# Designing a minibinder for an elongation factor EFG domain

The target is an elongation factor EFG domain-containing protein from a Candidatus Acetothermia bacterium.

Target sequence: MGFREACRQAGMQLLEPLMSVEVTAPEEYTGPITGSLCGKRGRIQGMDARGGSTVLQAFVPLAEMFGYASELRSLTSGRGAFTMHFEHYQAVPFALAEEIVARLREKP

Starting binder: SNVALVFLFEKPNGEVPLGISADGKDFRIAYFPRKPDGTMDETLRRTTDLEEALRILRELLAQ

A model of the two together, with the target as the first chain:
């Protein structure tokens, strides 16, 4: 009986931290920022325009946020900034959970 | 595993999230300090040595 099946039988599931992320940048960068966040399994929650800038709010898994400060600087030529805080744990997508279980069974 | 643990390191007036990610031997430790303007920066450390990853984590938590 594999680890995945044991977790299913016990009613367990893998969870990952979901972060509430807010990004502010000049509005011409809205497209690149939105595309990047969506590619990180992000869910855009809203956008507001403020005097030539856009404020985007999204929920993004923490696992996708490693290296984000450098990426945002590159996407926005240094003009973007972000904040984030922990929102809640959510279930890992089934396909990703299967990949994690498969990797736990591999030997070097 | 790409599932990260988040240590919420609360200080007066804010949180400074700290996470560790492990994918085989690829350890990533990220610390997101707040800048004076309230936005975040990132210190990202990477190593393939577990003992080094634990030392980095202890160092960042001691700040």
């Amino acid at each position: 009986m594999g680890f995945r099946e044991a977790c299913r039988q016990a009613g367990m599931q893998l969870l990952e931290p979901l972060m509430s992320v807010e990004v502010t940048a000049p509005e011409e960068y809205t497209g690149p920022i939105t595309g990047s966040l969506c590619g990180k399994r992000g869910r855009i929650q809203g956008m507001d325009a403020r005097g030539g800038s856009t404020v985007l709010q999204a929920f993004v898994p923490l696992a996708e946020m490693f290296g984000y400060a450098s990426e945002l600087r590159s996407l926005t030529s240094g003009r973007g900034a972000f904040t984030m805080h922990f929102e809640h744990y959510q279930a890992v997508p089934f396909a990703l959970a299967e990949e994690i279980v498969a990797r736990l069974r591999e030997k070097p | 595993s790409n599932v990260a643990l988040v240590f919420l390191f609360e200080k007066p007036n804010g949180e400074v999230p700290l996470g560790i990610s492990a994918d085989g031997k690829d350890f990533r430790i990220a610390y997101f300090p707040r800048k004076p303007d309230g936005t975040m920066d990132e210190t990202l450390r990477r190593t393939t040595d577990l003992e080094e990853a634990l030392r980095i984590l202890r160092e960042l938590l001691a700040q």

Nothing here is measured: every structure and every effect on binding is a model's prediction.

## The binder's loops and strands

What happens with P17F+M40A, which puts an aromatic ring on the binder's second strand and shortens a loop side chain?

Result: Predicted affinity falls. Neither this design nor the start has a reliable placement on the target, so contacts cannot explain the drop, and neither swap can be singled out.

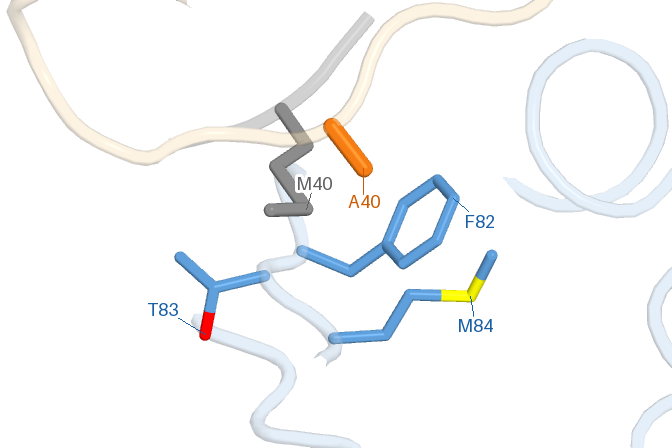
M40A beside target residues F82, T83 and M84, with the old side chain gray, the new one orange and the target's residues blue. Each close-up shows one of several predicted models, with close polar atoms joined by dashes; only those that persist from model to model count as bonds in the text.

What does G24D do, adding a negative charge to a binder loop?

Result: Predicted affinity holds about level. Aspartate allows less backbone freedom than glycine, but the binding position stays uncertain, and the start remains the best design so far.

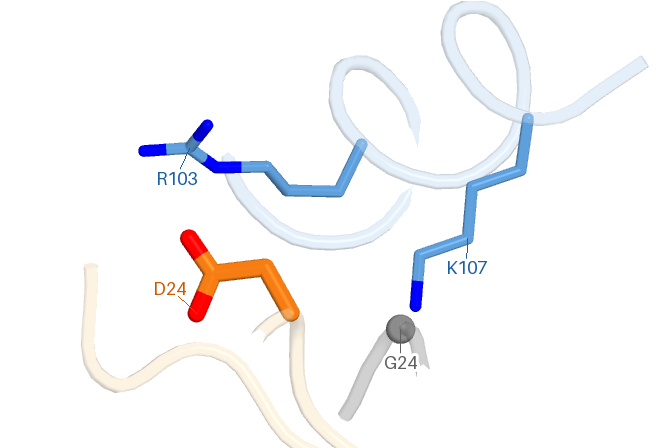
G24D with target residues R103 and K107.

How does E42T fare, trading a loop glutamate for a short, neutral threonine?

Result: It is a poorer predicted binder. The glutamate's reach or charge may matter, though there are no dependable contacts to confirm that.

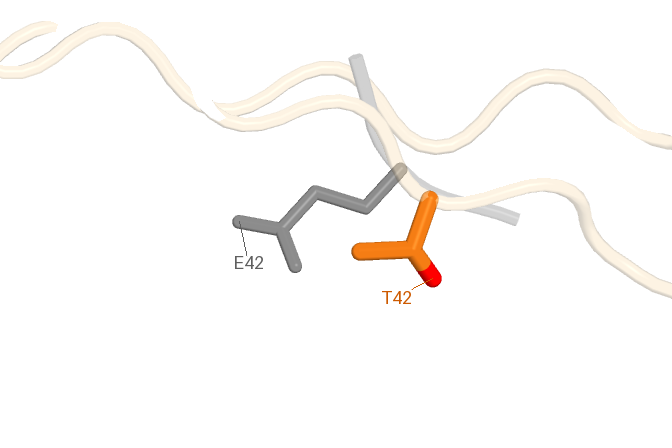
E42T, with the old binder laid onto the new pose and no target residue close enough to draw.

What about A4Y+T39S, which enlarges a residue on the first strand and trims one in a loop?

Result: The prediction barely moves. The added ring and the lost methyl group leave the binder without a clear docking position, and neither swap is kept.

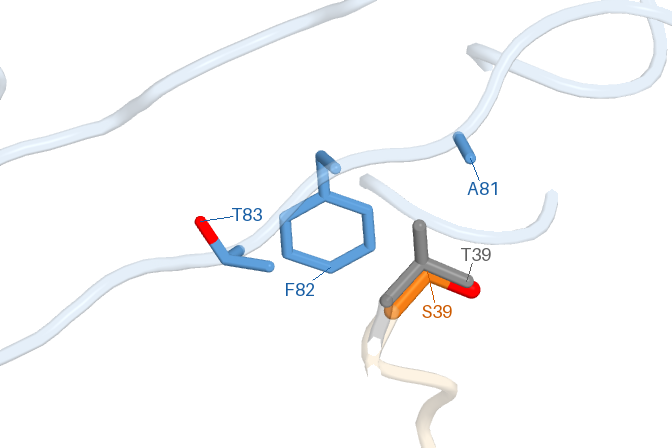
T39S with target residues A81, F82 and T83.

What comes of L8Y+M40D, on the first strand and in a loop?

Result: The pair is expected to reduce affinity. Both swaps make a hydrophobic side chain more polar, which could cost packing, but no trustworthy interface emerges to show it.

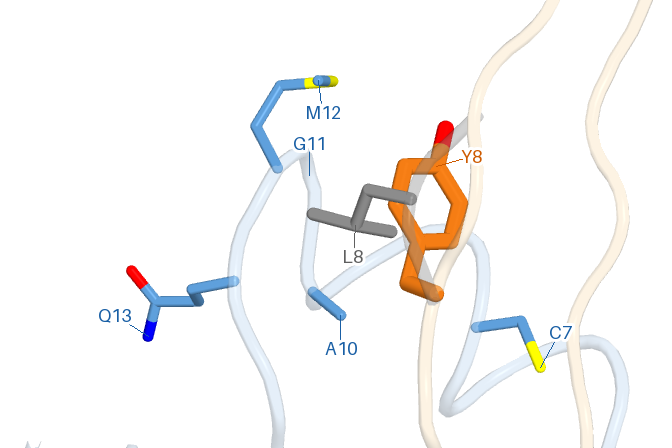
L8Y with target residues C7, A10, G11, M12 and Q13, the old binder laid onto the new pose.

How does F32V+M40Q do, removing a ring from the third strand and putting an amide in the loop?

Result: It comes out behind in the prediction. Glutamine is about as long as methionine but polar, and valine offers less surface than phenylalanine. With the placement unresolved, either could be responsible.

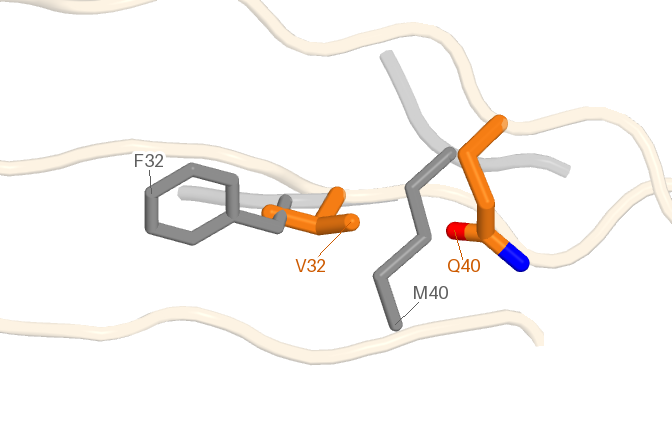
M40Q and F32V, with the old binder laid onto the new pose and no target residue within drawing range.

What is the effect of L5A+F32E, on the first and third strands?

Result: Predicted affinity drops. Two hydrophobic side chains give way to a methyl group and an acid. That might hurt the fold or the interface, and the uncertain complex cannot tell us which.

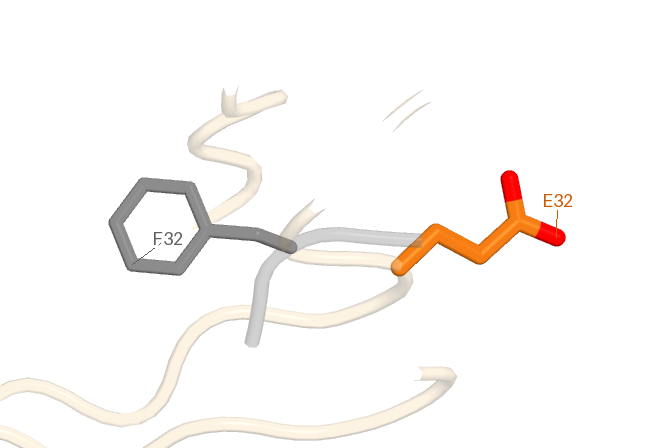
F32E, with the old binder laid onto the new pose and no target residue near enough to show.

What happens when D23E+T39Y enlarges two loop residues?

Result: This is a poorer predicted binder than the start. One swap lengthens an acid and the other adds a bulky ring, but no reliable contacts account for the loss.

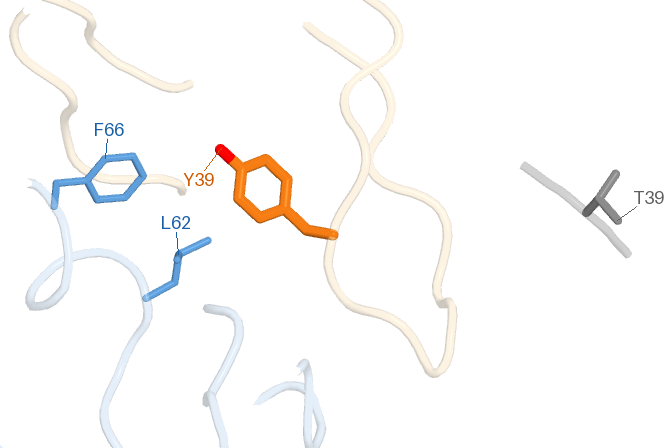
T39Y with target residues L62 and F66, the old binder laid onto the new pose.

What does V3W+T39N do, placing tryptophan near the binder's N-terminus and an amide in a loop?

Result: Predicted affinity is about unchanged. The binder's N39 now rests against the target's A81, while W3 finds no lasting partner. A new contact need not bring a gain, and the start stays in place.

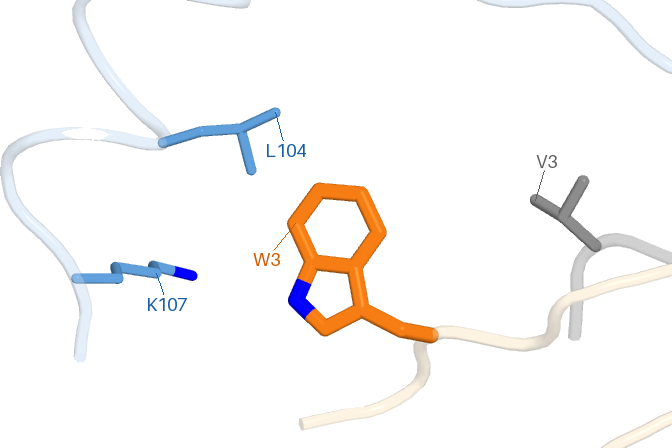
V3W with target residues L104 and K107, the old binder laid onto the new pose.

How does the loop swap M40I fare alone?

Result: Predicted affinity falls. Isoleucine is still hydrophobic, but it branches next to the backbone. Since this swap is isolated, it suggests that methionine's long, flexible shape matters, though the docking is too uncertain to show how.

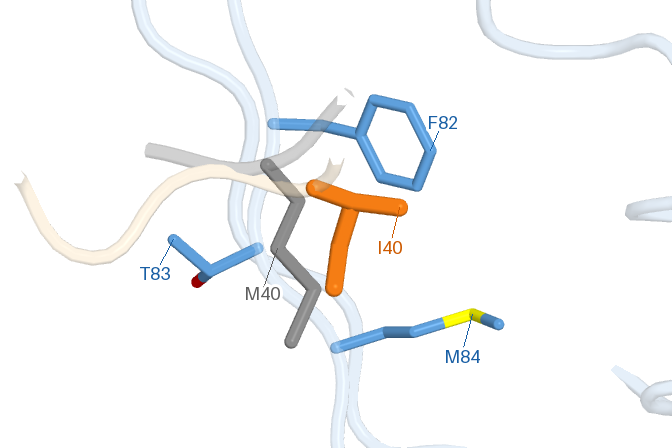
M40I with target residues F82, T83 and M84.

What about G19W, on the second strand?

Result: It is expected to reduce affinity. Going from no side chain to the largest could crowd the sheet's surface, but there is no settled complex to check this against.

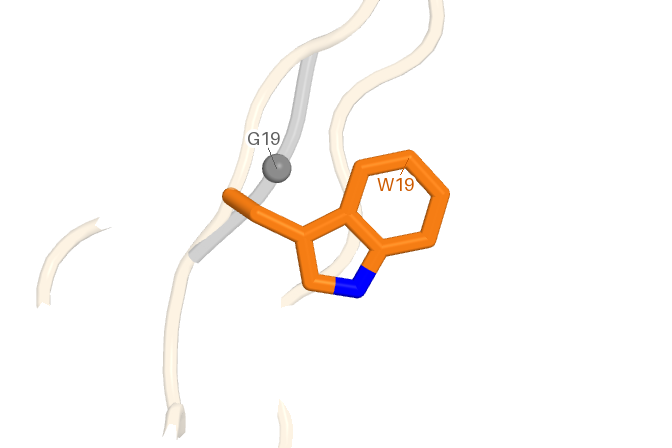
G19W, with the old binder laid onto the new pose and no target residue close enough to draw.

What does G38A do to its loop?

Result: The design comes out about even in the prediction. The extra methyl group leaves the binding position unresolved, and the start is still the best design so far.

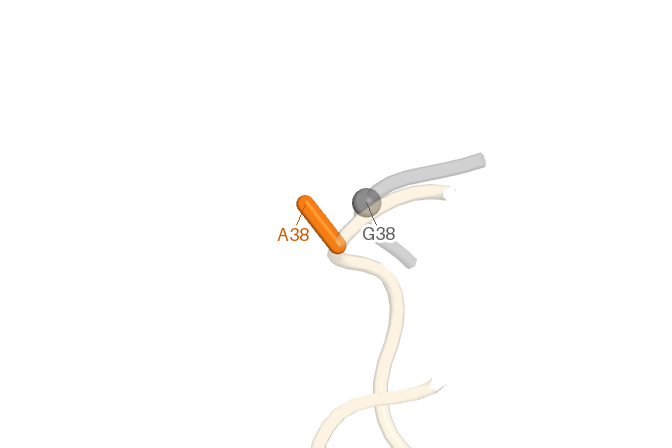
G38A, with no target residue near enough to show.

## The binder's first strand and nearby loops

What happens when V6A shortens a side chain on the first strand?

Result: Predicted affinity rises sharply. Where the start had no clear placement, the binder's A6 now sits against L62 and A63 on a target helix. Valine's two extra methyl groups probably kept the sheet from lying close to this hydrophobic patch. V6A becomes the best design so far.

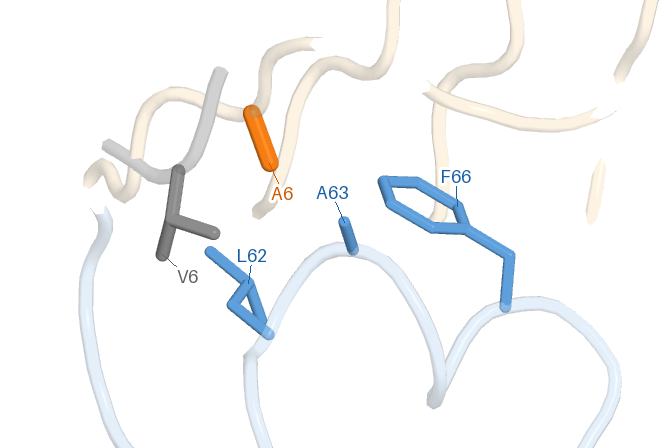
V6A with target residues L62, A63 and F66, the old binder laid onto the new pose.

How does adding the loop swap A22R fare?

Result: It comes out far behind in the prediction. The binder's A22 lies against the target's R103, and with arginine in its place the complex loses its defined arrangement. Crowding and repulsion between the two positive charges are plausible causes. A22 stays.

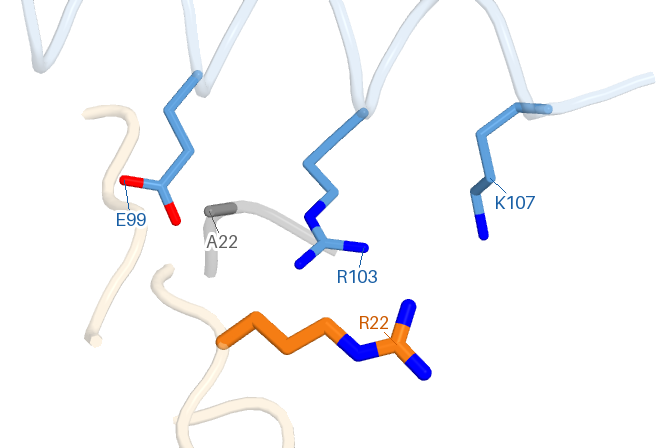
A22R with target residues E99, R103 and K107, the variant laid onto the earlier design's pose.

What does V3I do, adding a single carbon near the N-terminus?

Result: It is a much poorer predicted binder than the best design so far. The binder's V3 touches the target's A63 and F66, whereas I3 meets E99, I100 and R103 on another helix. The binder's P17 loses target L62 and F66, and its L44 also loses F66.

New contacts form, pairing binder L5 with target I100, L8 with target P17, and S21 with target F66, but they do not compensate. The whole binder appears to shift, perhaps because the snug fit that comes with A6 leaves little room at position 3. Tryptophan there, paired with T39N, may have cost nothing because the start had no such fit to lose. V3 stays.

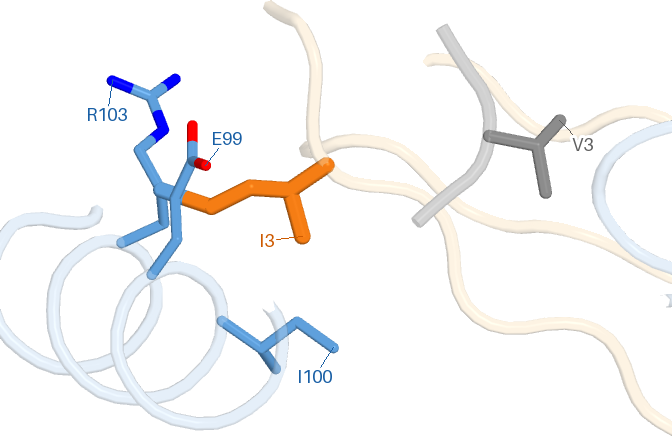
V3I with target residues E99, I100 and R103, the old binder laid onto the new pose.

## The sheet facing target residues 84 to 86

What comes of E10Q+P17A, which neutralizes an acid on the first strand and removes a proline from the second?

Result: The pair is expected to enhance affinity. The binder's Q10 only grazes the target's F86, as E10 did, and A17 keeps proline's contacts with target L62 and F66. Elsewhere, binder R34 gains a hydrogen bond to target H85.

Alanine restores a backbone NH and may let the strand settle while staying compact, unlike the earlier phenylalanine. The lost charge could also help, so neither swap gets sole credit. Both join V6A in the best design so far.

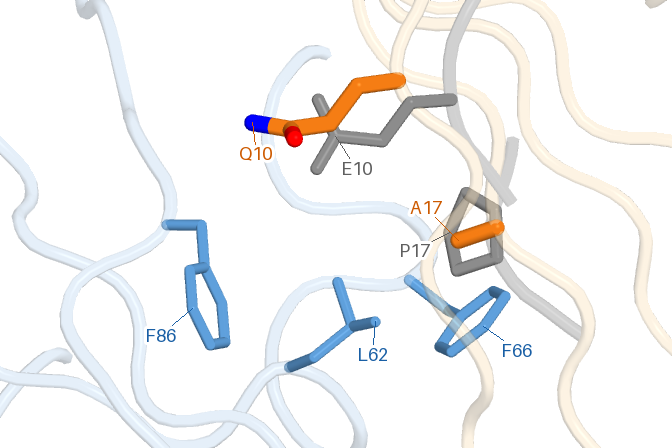
P17A and E10Q with target residues L62, F66 and F86.

What about E15L+L60F, on the binder's second strand and its helix?

Result: Predicted affinity rises. The binder's E15 only brushes the target's M84, H85 and F86, while L15 packs against M84, a natural partner for a hydrophobic side chain. Neither L60 nor F60 keeps steady contact with the target. That makes E15L the likelier contributor, though F60 could act through the fold. Both are kept.

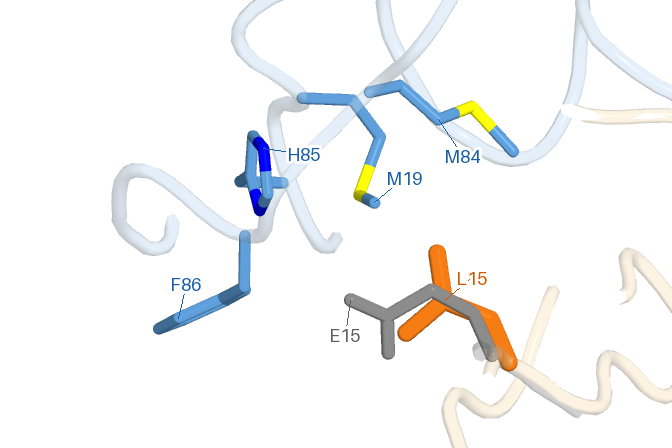
E15L with target residues M19, M84, H85 and F86.

## What this target wants from a binder

The best design overall is V6A+E10Q+E15L+P17A+L60F, a far better predicted binder than the start, with a confidently modelled interface.

Final sequence: SNVALAFLFQKPNGLVALGISADGKDFRIAYFPRKPDGTMDETLRRTTDLEEALRILREFLAQ

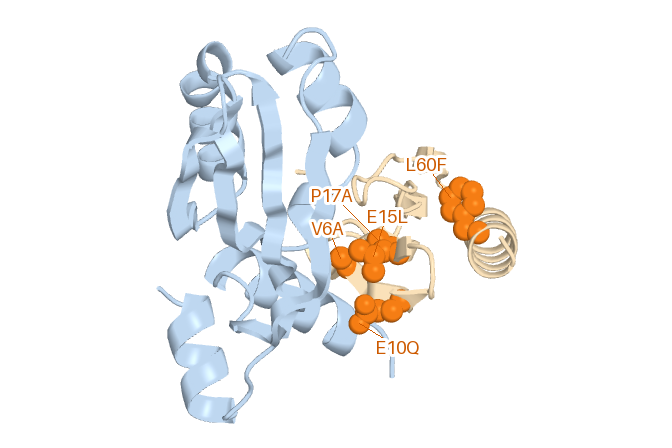
The final complex, with the target pale blue, the binder pale orange and side chains that differ from the start as orange spheres.

The predictions favor small hydrophobic side chains against the target's L62, A63 and F66. Binder V3, A6 and A17 fill that role, with V6A the clearest single gain. Binder R28, A30 and L44 also surround F66.

Larger hydrophobic residues suit the target's strands. Binder L8 meets M19, L62 and F86, L15 meets M84, and F32 meets F82 and M84. Binder M40 lies along F82, T83 and M84 and makes a backbone hydrogen bond with F82.

Polar groups complete the modelled interface. Binder R34 hydrogen-bonds to target T83 and H85, and the backbone of G38 to T83. Binder D41 forms a salt bridge with target R73, E42 bonds to the target backbone from G67 to A69, and S1 bonds to A63 and E64.

The predictions argue against extra bulk at binder positions 3 and 6, tryptophan at 19, arginine at 22 and threonine at 42. Every design that replaces M40, F32 or L8 also falls behind, although all were built on the poorly placed start and only M40I isolates one of those swaps.